Student: The target is a death domain-containing protein from Amphimedon queenslandica.

Target sequence: PVESNNGTQIKQVNHQSSDKNLLDKEPKLKDLHRLFDSSAAHFLTIGTALDVEVDDLSHSEKSTSDKLRAVFKRWIDSNEGVTWRNALKVCEDYPEKFGKVKAGVDKFLESDRALKEYLK

Starting nanobody, numbered sequentially: QVQLVESGGGLVRPGGSLRLSCAASGSSISGFVLGWYRQAPGKQRELVARILGEVLTEYADSVKGRFTISRDNAKNAVYLQMNSLKPEDTAVYYCNAYSPLRPELDYWGQGTQVTVSS

Here is the predicted structure of the unmutated complex.
């Protein structure tokens, strides 16, 4: 707690339940781009699902990987619902497009690296 | 469902050592945050140590340097080595495992008594 009530124990924790829930943490652009890149061709679906403007990207000469990165950057910069929960919801809502991506995200979020980066 | 069973508690003199074990059954605890908590009579349960992943550990200030938490995923177990025990360490010690992706999956053992007394 520093800002939260009584988080001087371990966590400093801040809040018991919310500090423990990795799905409520904000994804970093580097992790989103890396984990979703195999499905970069579906950047329009991702943008629409996250309510991110994509019309100019569909006509751009950039690679789909670069367009995907732009979608995620716009989402993060919007500060609206930027959580791992919502990133996973896109995968869950379009399983035929993102089933392998969902498996990779799940594996990453269980990894020591994710725990260190997002849960400390 | 995960069931946690602690063992290794007992009576020990000040300065002595004990090693607590917590065996998990039902499902793997790989991916869980694992911890040891303790509760002395009339006091609130407090965190003693926890391990996030394989190497990231956190300890209460009162036990740093004396206690060591470790995990063994192959045996589905977590351990607490307690050295240089003091009467203030007397408590029931509980093992905890929770999933950081699904924190409603939050499991506790029934506890094991540690008594440090002359």
């Amino acid at each position: 707690p520093v800002e939260s009530n009584n988080g001087t124990q371990i966590k400093q924790v801040n809040h018991q339940s919310s500090d423990k829930n990795l799905l409520d943490k904000e994804p970093k652009l580097k992790d989103l781009h890396r984990l979703f890149d195999s499905s970069a061709a579906h950047f329009l679906t991702i943008g629409t699902a996250l309510d991110v403007e994509v019309d100019d990207l569909s006509h751009s000469e950039k690679s789909t990987s670069d367009k995907l990165r732009a979608v995620f950057k716009r989402w993060i910069d919007s500060n609206e619902g930027v959580t791992w929960r919502n990133a996973l919801k896109v995968c869950e809502d379009y399983p035929e497009k993102f089933g392998k991506v969902k498996a990779g995200v799940d594996k990453f979020l269980e990894s020591d690296r994710a725990l260190k980066e997002y849960l400390k | 469902q995960v069931q946690l069973v602690e063992s290794g508690g007992g009576l020990v003199r000040p300065g002595g050592s004990l090693r607590l074990s917590c065996a998990a059954s039902g499902s793997s605890i790989s991916g869980f945050v694992l911890g040891w908590y303790r509760q002395a009579p009339g006091k609130q349960r407090e965190l003693v140590a926890r391990i996030l992943g394989e190497v990231l550990t956190e300890y209460a200030d009162s036990v740093k340097g004396r206690f060591t938490i470790s995990r063994d995923n192959a045996k589905n177990a977590v351990y607490l080595q307690m050295n240089s025990l003091k009467p203030e360490d007397t408590a029931v010690y509980y093992c905890n495992a929770y999933s950081p992706l699904r924190p409603e999956l939050d499991y506790w053992g029934q506890g094991t008594q540690v008594t440090v007394s002359s």

Tutor: All structures and binding outcomes here are computed predictions, not measurements.

Student: The binder's Tyr98, in CDR3, rests against the target's Lys20. True or false: Y98E would favor binding.

Tutor: False; predicted binding weakens, and no reliable pose emerges. Glutamate could in principle pair with lysine, but the ring's packing probably matters more.

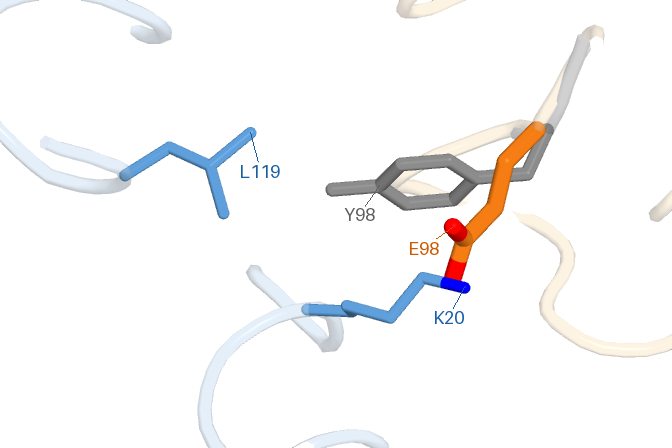
Y98E overlaid on the earlier pose near Lys20 and Leu119, with the old side chain gray, the new orange and target residues blue. Throughout, dashed lines are the polar contacts of just the one model drawn; the text goes by what most predictions agree on, which may be fewer bonds.

Student: CDR3's Pro100 touches the target's Leu22, Leu115 and Leu119, with a backbone hydrogen bond to Leu22. If I drop P100D, do I miss a better binder?

Tutor: No, predicted binding declines. The candidate finds no convincing pose, perhaps because a charge is costly among leucines.

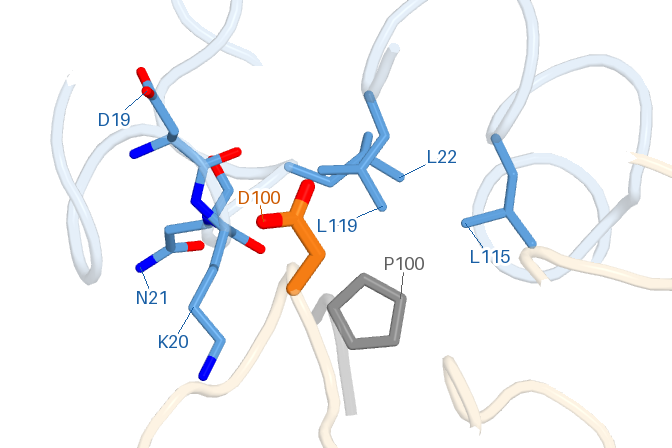
P100D overlaid on the earlier pose near target Leu22, Leu115 and Leu119.

Student: Val33, in CDR1, grazes the target's Leu119. Would V33I disrupt binding?

Tutor: No, it enhances predicted binding and becomes the reference. Isoleucine brushes both Leu115 and Leu119, and the pose shifts. Binder Leu52 leaves Leu119, but Tyr37 and Gly53 gain hydrogen bonds to the target's His15 and Asp112, and Arg50 a salt bridge to its Asp19. The benefit may come from this repositioning.

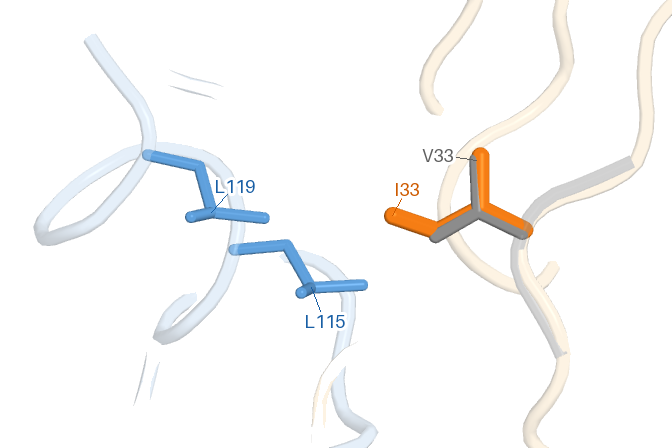
V33I beside target Leu115 and Leu119, with the old binder overlaid on the new pose.

Student: CDR3's Pro103 lightly touches the target's Asn21. Is P103G favorable or unfavorable?

Tutor: Strongly unfavorable in the prediction, with no dependable pose. So little contact is at stake that proline's likely job is stiffening the loop.

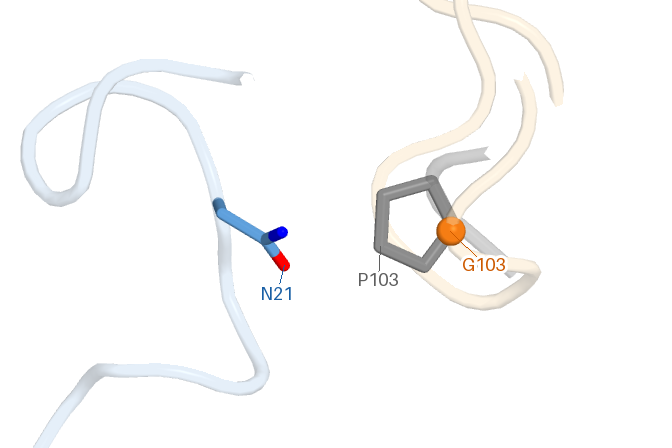
P103G near target Asn21.

Student: Leu56, in CDR2, lies against the target's Asp112 and Lys116. Would ordering L56I give me a better binder?

Tutor: No, a worse one is predicted. Isoleucine keeps Lys116 but trades Asp112 for Lys120, and the hydrogen bonds from binder Tyr37 and Gly53 disappear. Branching nearer the backbone may fit poorly here.

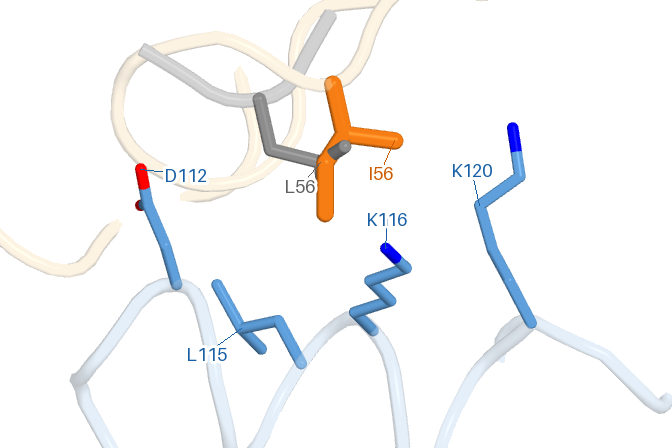
L56I among target Asp112, Leu115, Lys116 and Lys120.

Student: Binder Tyr98 now contacts the target's His15, Asp19 and Lys20, and hydrogen-bonds to Asp19's backbone. Imagine the reference with only Y98F added. How would affinity compare?

Tutor: Predicted affinity is higher, so this is the new reference. Phenylalanine keeps all three packing partners without the hydrogen bond. Together with the glutamate result, that suggests the ring is what counts.

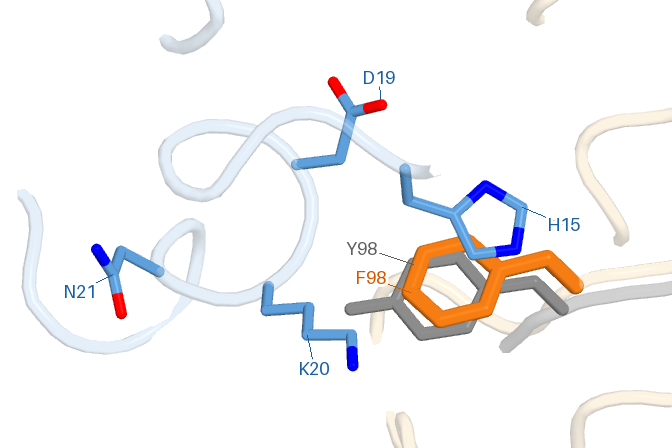
Y98F beside target His15, Asp19 and Lys20.

Student: The backbone of CDR2's Gly53 hydrogen-bonds to the target's Asp112. True or false: G53L would favor binding.

Tutor: False; predicted binding falls sharply. Leucine keeps that bond and reaches the target's Glu110 and Leu115, but the pose moves. Binder Arg50 loses its salt bridge, and Glu54 comes close to the similarly charged Asp112. The added bulk probably forces an awkward fit.

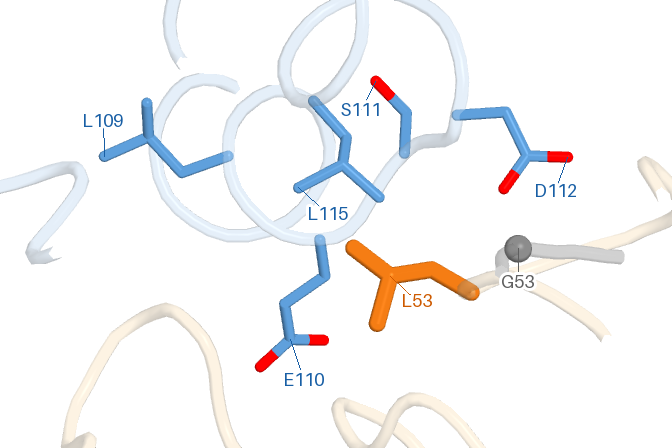
G53L near target Glu110, Asp112 and Leu115, with the old binder overlaid on the new pose.

Student: CDR2's Val55 also bonds to that Asp112 through its backbone. I'm tempted to drop V55G. Would I miss a better binder?

Tutor: No, it is predicted to be much weaker. The bond survives, but the pose shifts, binder Glu54 again crowds Asp112, and Phe98 loses the target's His15 and Asp19. Valine may help hold the loop's shape.

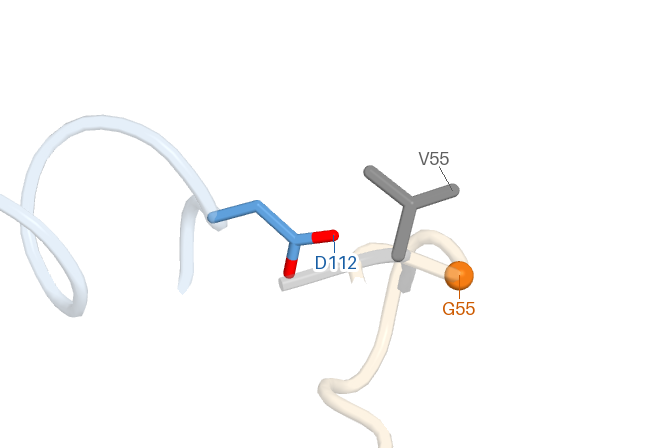
V55G beside target Asp112.

Student: Binder Ile33 only skims the target's Leu119. Would reverting it with I33V disrupt binding?

Tutor: Yes, severely in the model, leaving no trustworthy pose. Even with Phe98 present, the larger side chain seems needed, though its faint contact hardly explains so large an effect.

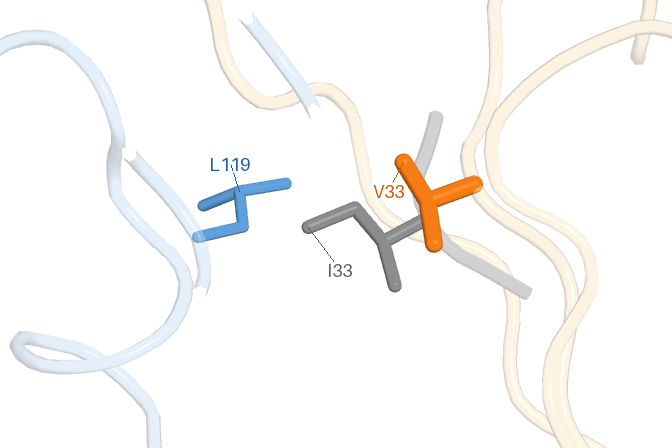
I33V near target Leu119.

Student: Binder Leu56 packs against the target's Asp112 and Lys116, and its backbone bonds to Asp112. Is L56N favorable or unfavorable?

Tutor: Unfavorable, by prediction. Asparagine adds hydrogen bonds to Asp112 but gives up Lys116, while binder Gly53 loses its own bond. Since isoleucine also falls short, leucine's shape probably matters along with its hydrophobicity.

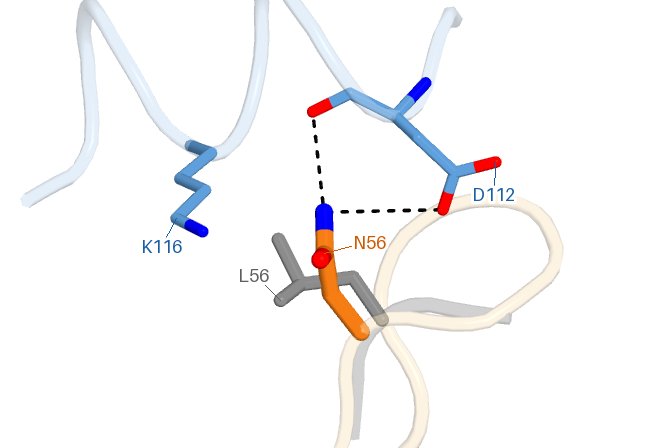
L56N beside target Asp112 and Lys116.

Student: The binder's Asp106, in CDR3, hydrogen-bonds to the target's His15. Would ordering D106Q get me a better binder?

Tutor: No, expect a much worse one. Glutamine merely grazes the target's Lys11, Gln12 and Asn14. In the shifted pose, binder Arg50 leaves the target's Asp19 and sits near its Lys20, positive against positive. The longer side chain may not fit beside His15.

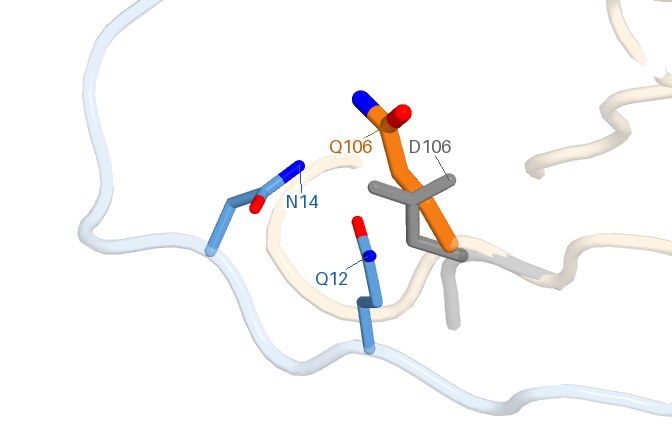
D106Q near target Gln12 and Asn14, with the old binder overlaid on the new pose.

Student: Back to binder Ile33 and its light touch on the target's Leu119. How would affinity compare with I33W?

Tutor: It is predicted to be higher, and this candidate becomes the reference. Tryptophan packs against the target's Gln16, Leu115 and Leu119, plausibly filling space that smaller residues leave open. The pose adjusts: binder Arg50 swaps Asp19 for the backbone of the target's His15, and Glu58 gains a salt bridge to its Lys20, though Gly53 loses its bond.

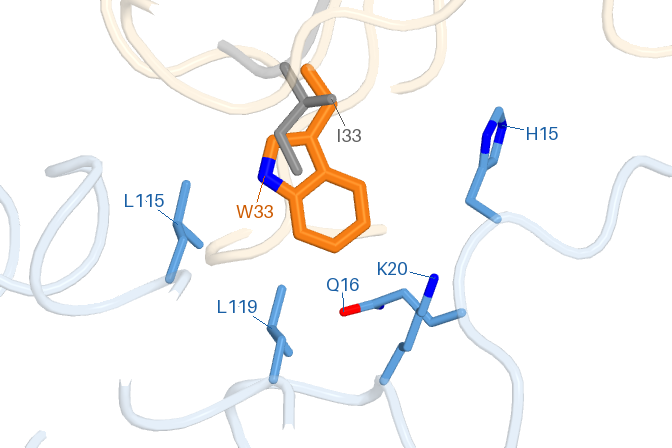
I33W among target His15, Gln16, Lys20, Leu115 and Leu119.

Student: Binder Pro100 now just brushes the target's Gln16, Leu22 and Leu23. True or false: P100Y would favor binding.

Tutor: False; modelled binding is far weaker. Tyrosine contacts the target's Leu22 and Leu109 and makes hydrogen bonds involving Gln16 and Leu109. However, binder Trp33 loses Leu115, and Val55 and Leu56 lose their bonds to Asp112. Local gains seem to unseat the other loops.

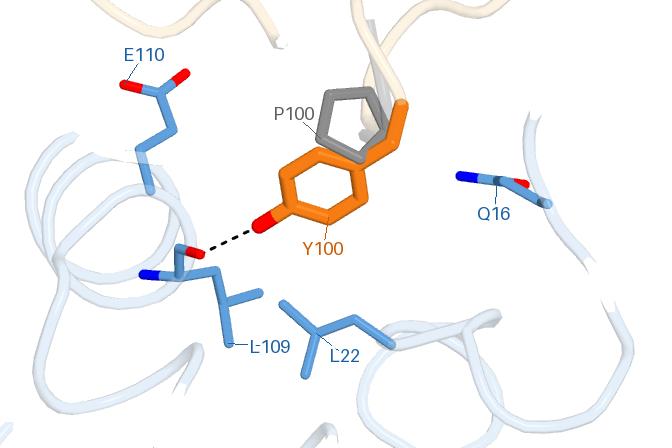
P100Y among target Gln16, Leu22, Leu109 and Glu110.

Student: CDR2's Glu58 has that salt bridge to the target's Lys20. Would skipping E58H mean missing a better binder?

Tutor: No, predicted binding drops. Histidine makes no lasting contact, and binder Trp33, Arg50 and Leu56 each lose an interaction. The negative charge probably helps anchor this pose.

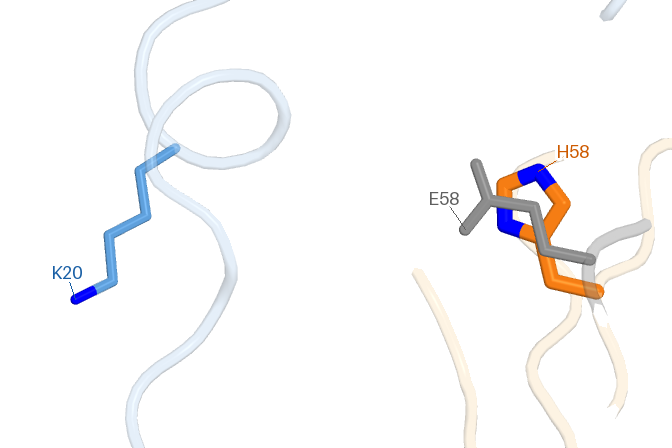
E58H near target Lys20.

Student: CDR3's Leu101 nestles against the target's Asp106, Leu109 and Glu110. Would L101M disrupt binding?

Tutor: Yes, the predicted loss is large. Methionine exchanges Glu110 for the target's Leu23, and the pose shifts, costing binder Trp33 its Gln16 contact and Leu56 its bond to Asp112. A flexible, unbranched chain may seat the loop less precisely.

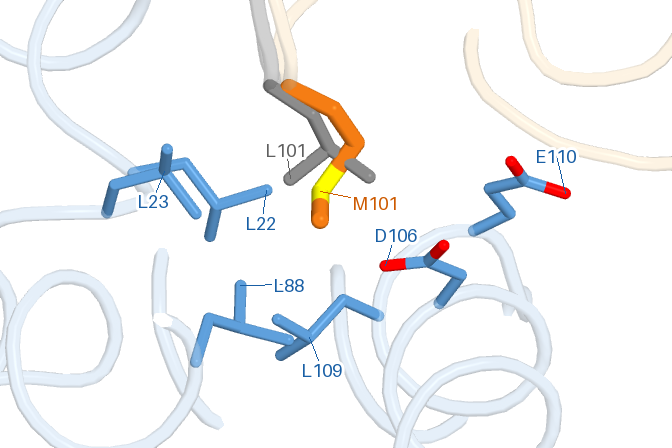
L101M among target Leu23, Asp106, Leu109 and Glu110.

Student: What about P100R, at the binder proline that grazes the target's Gln16, Leu22 and Leu23: favorable or unfavorable?

Tutor: Very unfavorable in the model, with no credible pose. Aspartate, tyrosine and arginine all fare worse, suggesting that proline's compactness and rigidity suit this spot.

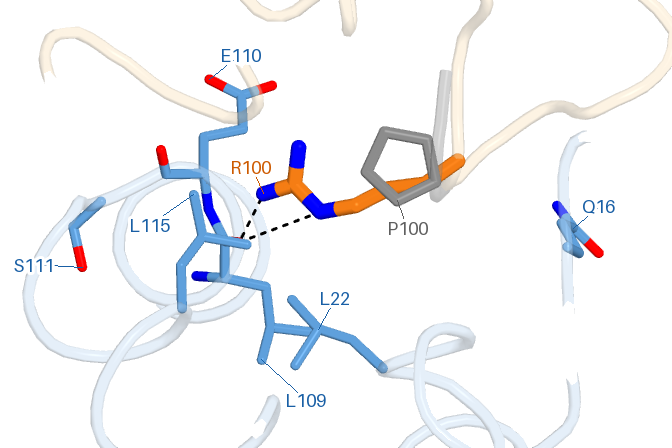
P100R near target Gln16, Leu22, Leu109 and Leu115.

Student: The binder's Asp106 both touches and hydrogen-bonds to the target's His15. Would ordering D106N give me a better binder?

Tutor: No, a roughly equivalent one is predicted, so the reference stays. Asparagine holds no steady contact, and in the shifted pose binder Trp33 trades the target's Gln16 for Lys20. The charge and bond appear dispensable here. Glutamine's problem may be length, although it is compared with an earlier reference.

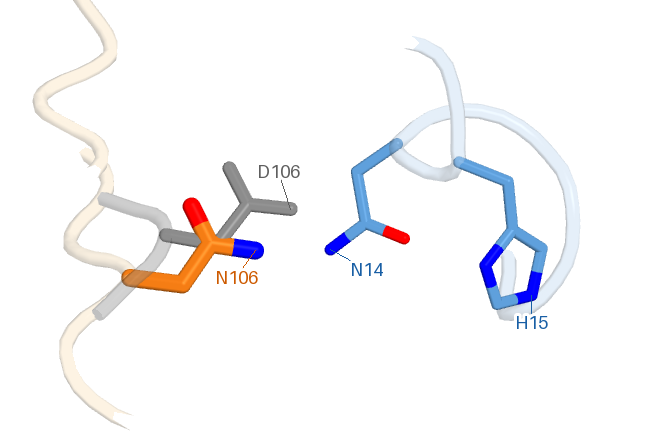
D106N near target Asn14 and His15.

Student: Gly31, in CDR1, scarcely reaches the target's Glu110. How would affinity compare with G31L?

Tutor: It is predicted to be much lower. Leucine packs against Glu110, and binder Leu101 gains the target's Leu23, so the contacts don't explain the decline. The loop may need glycine's backbone freedom.

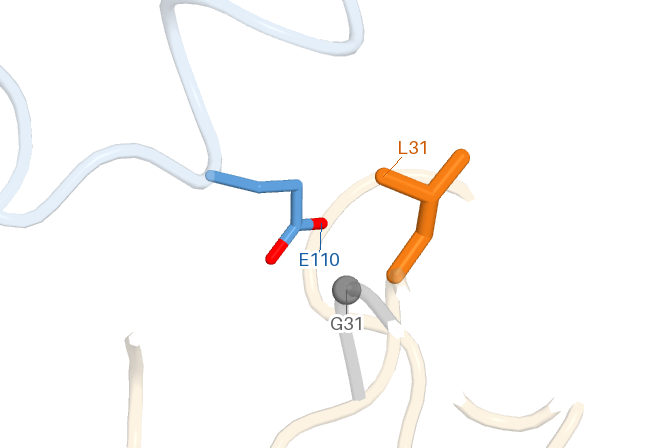
G31L beside target Glu110.

Student: Binder Leu101 sits against the target's Asp106, Leu109 and Glu110. True or false: L101G would favor binding.

Tutor: False; predicted binding falls steeply, and no reliable pose remains. Removing the side chain presumably removes an anchor, one that even methionine cannot replace.

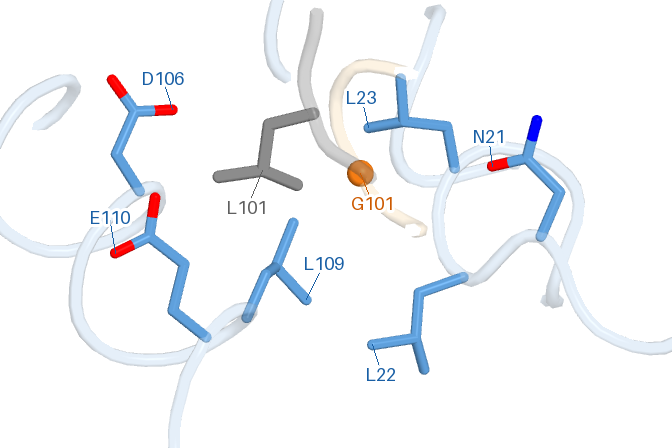
L101G near target Asp106, Leu109 and Glu110.

Student: Which design is best overall?

Tutor: The one carrying V33W/Y98F relative to the start. Its predicted binding is far better, and its interface is modelled with confidence.

Final sequence: QVQLVESGGGLVRPGGSLRLSCAASGSSISGFWLGWYRQAPGKQRELVARILGEVLTEYADSVKGRFTISRDNAKNAVYLQMNSLKPEDTAVYYCNAFSPLRPELDYWGQGTQVTVSS

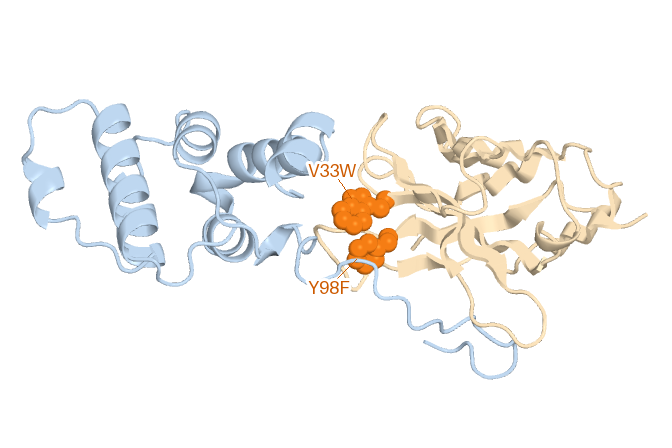
The final complex, with the target pale blue, the binder pale orange and the side chains that differ from the start as orange spheres.

Student: What does this target want from a binder?

Tutor: The predictions favor well-fitted hydrophobic side chains: tryptophan at binder position 33 against the target's Gln16, Leu115 and Leu119; phenylalanine at 98 against His15 and Gln16; leucine at 101 against Asp106, Leu109 and Glu110; and leucine at 56 against Leu115 and Lys116.

Around these, they favor an acidic binder residue at 58 facing the target's Lys20, and the backbone of binder residues 54 to 56 bonding to its Asp112. Binder position 106 tolerates aspartate or asparagine. The binder's Pro100, Pro103, Val55, Gly31 and Gly53 are best kept, probably for loop shape and fit.

They disfavor charge at binder positions 98 and 100, bulk in place of those glycines, poses that bring like charges together, and extra local contacts gained at the expense of the rest of the interface.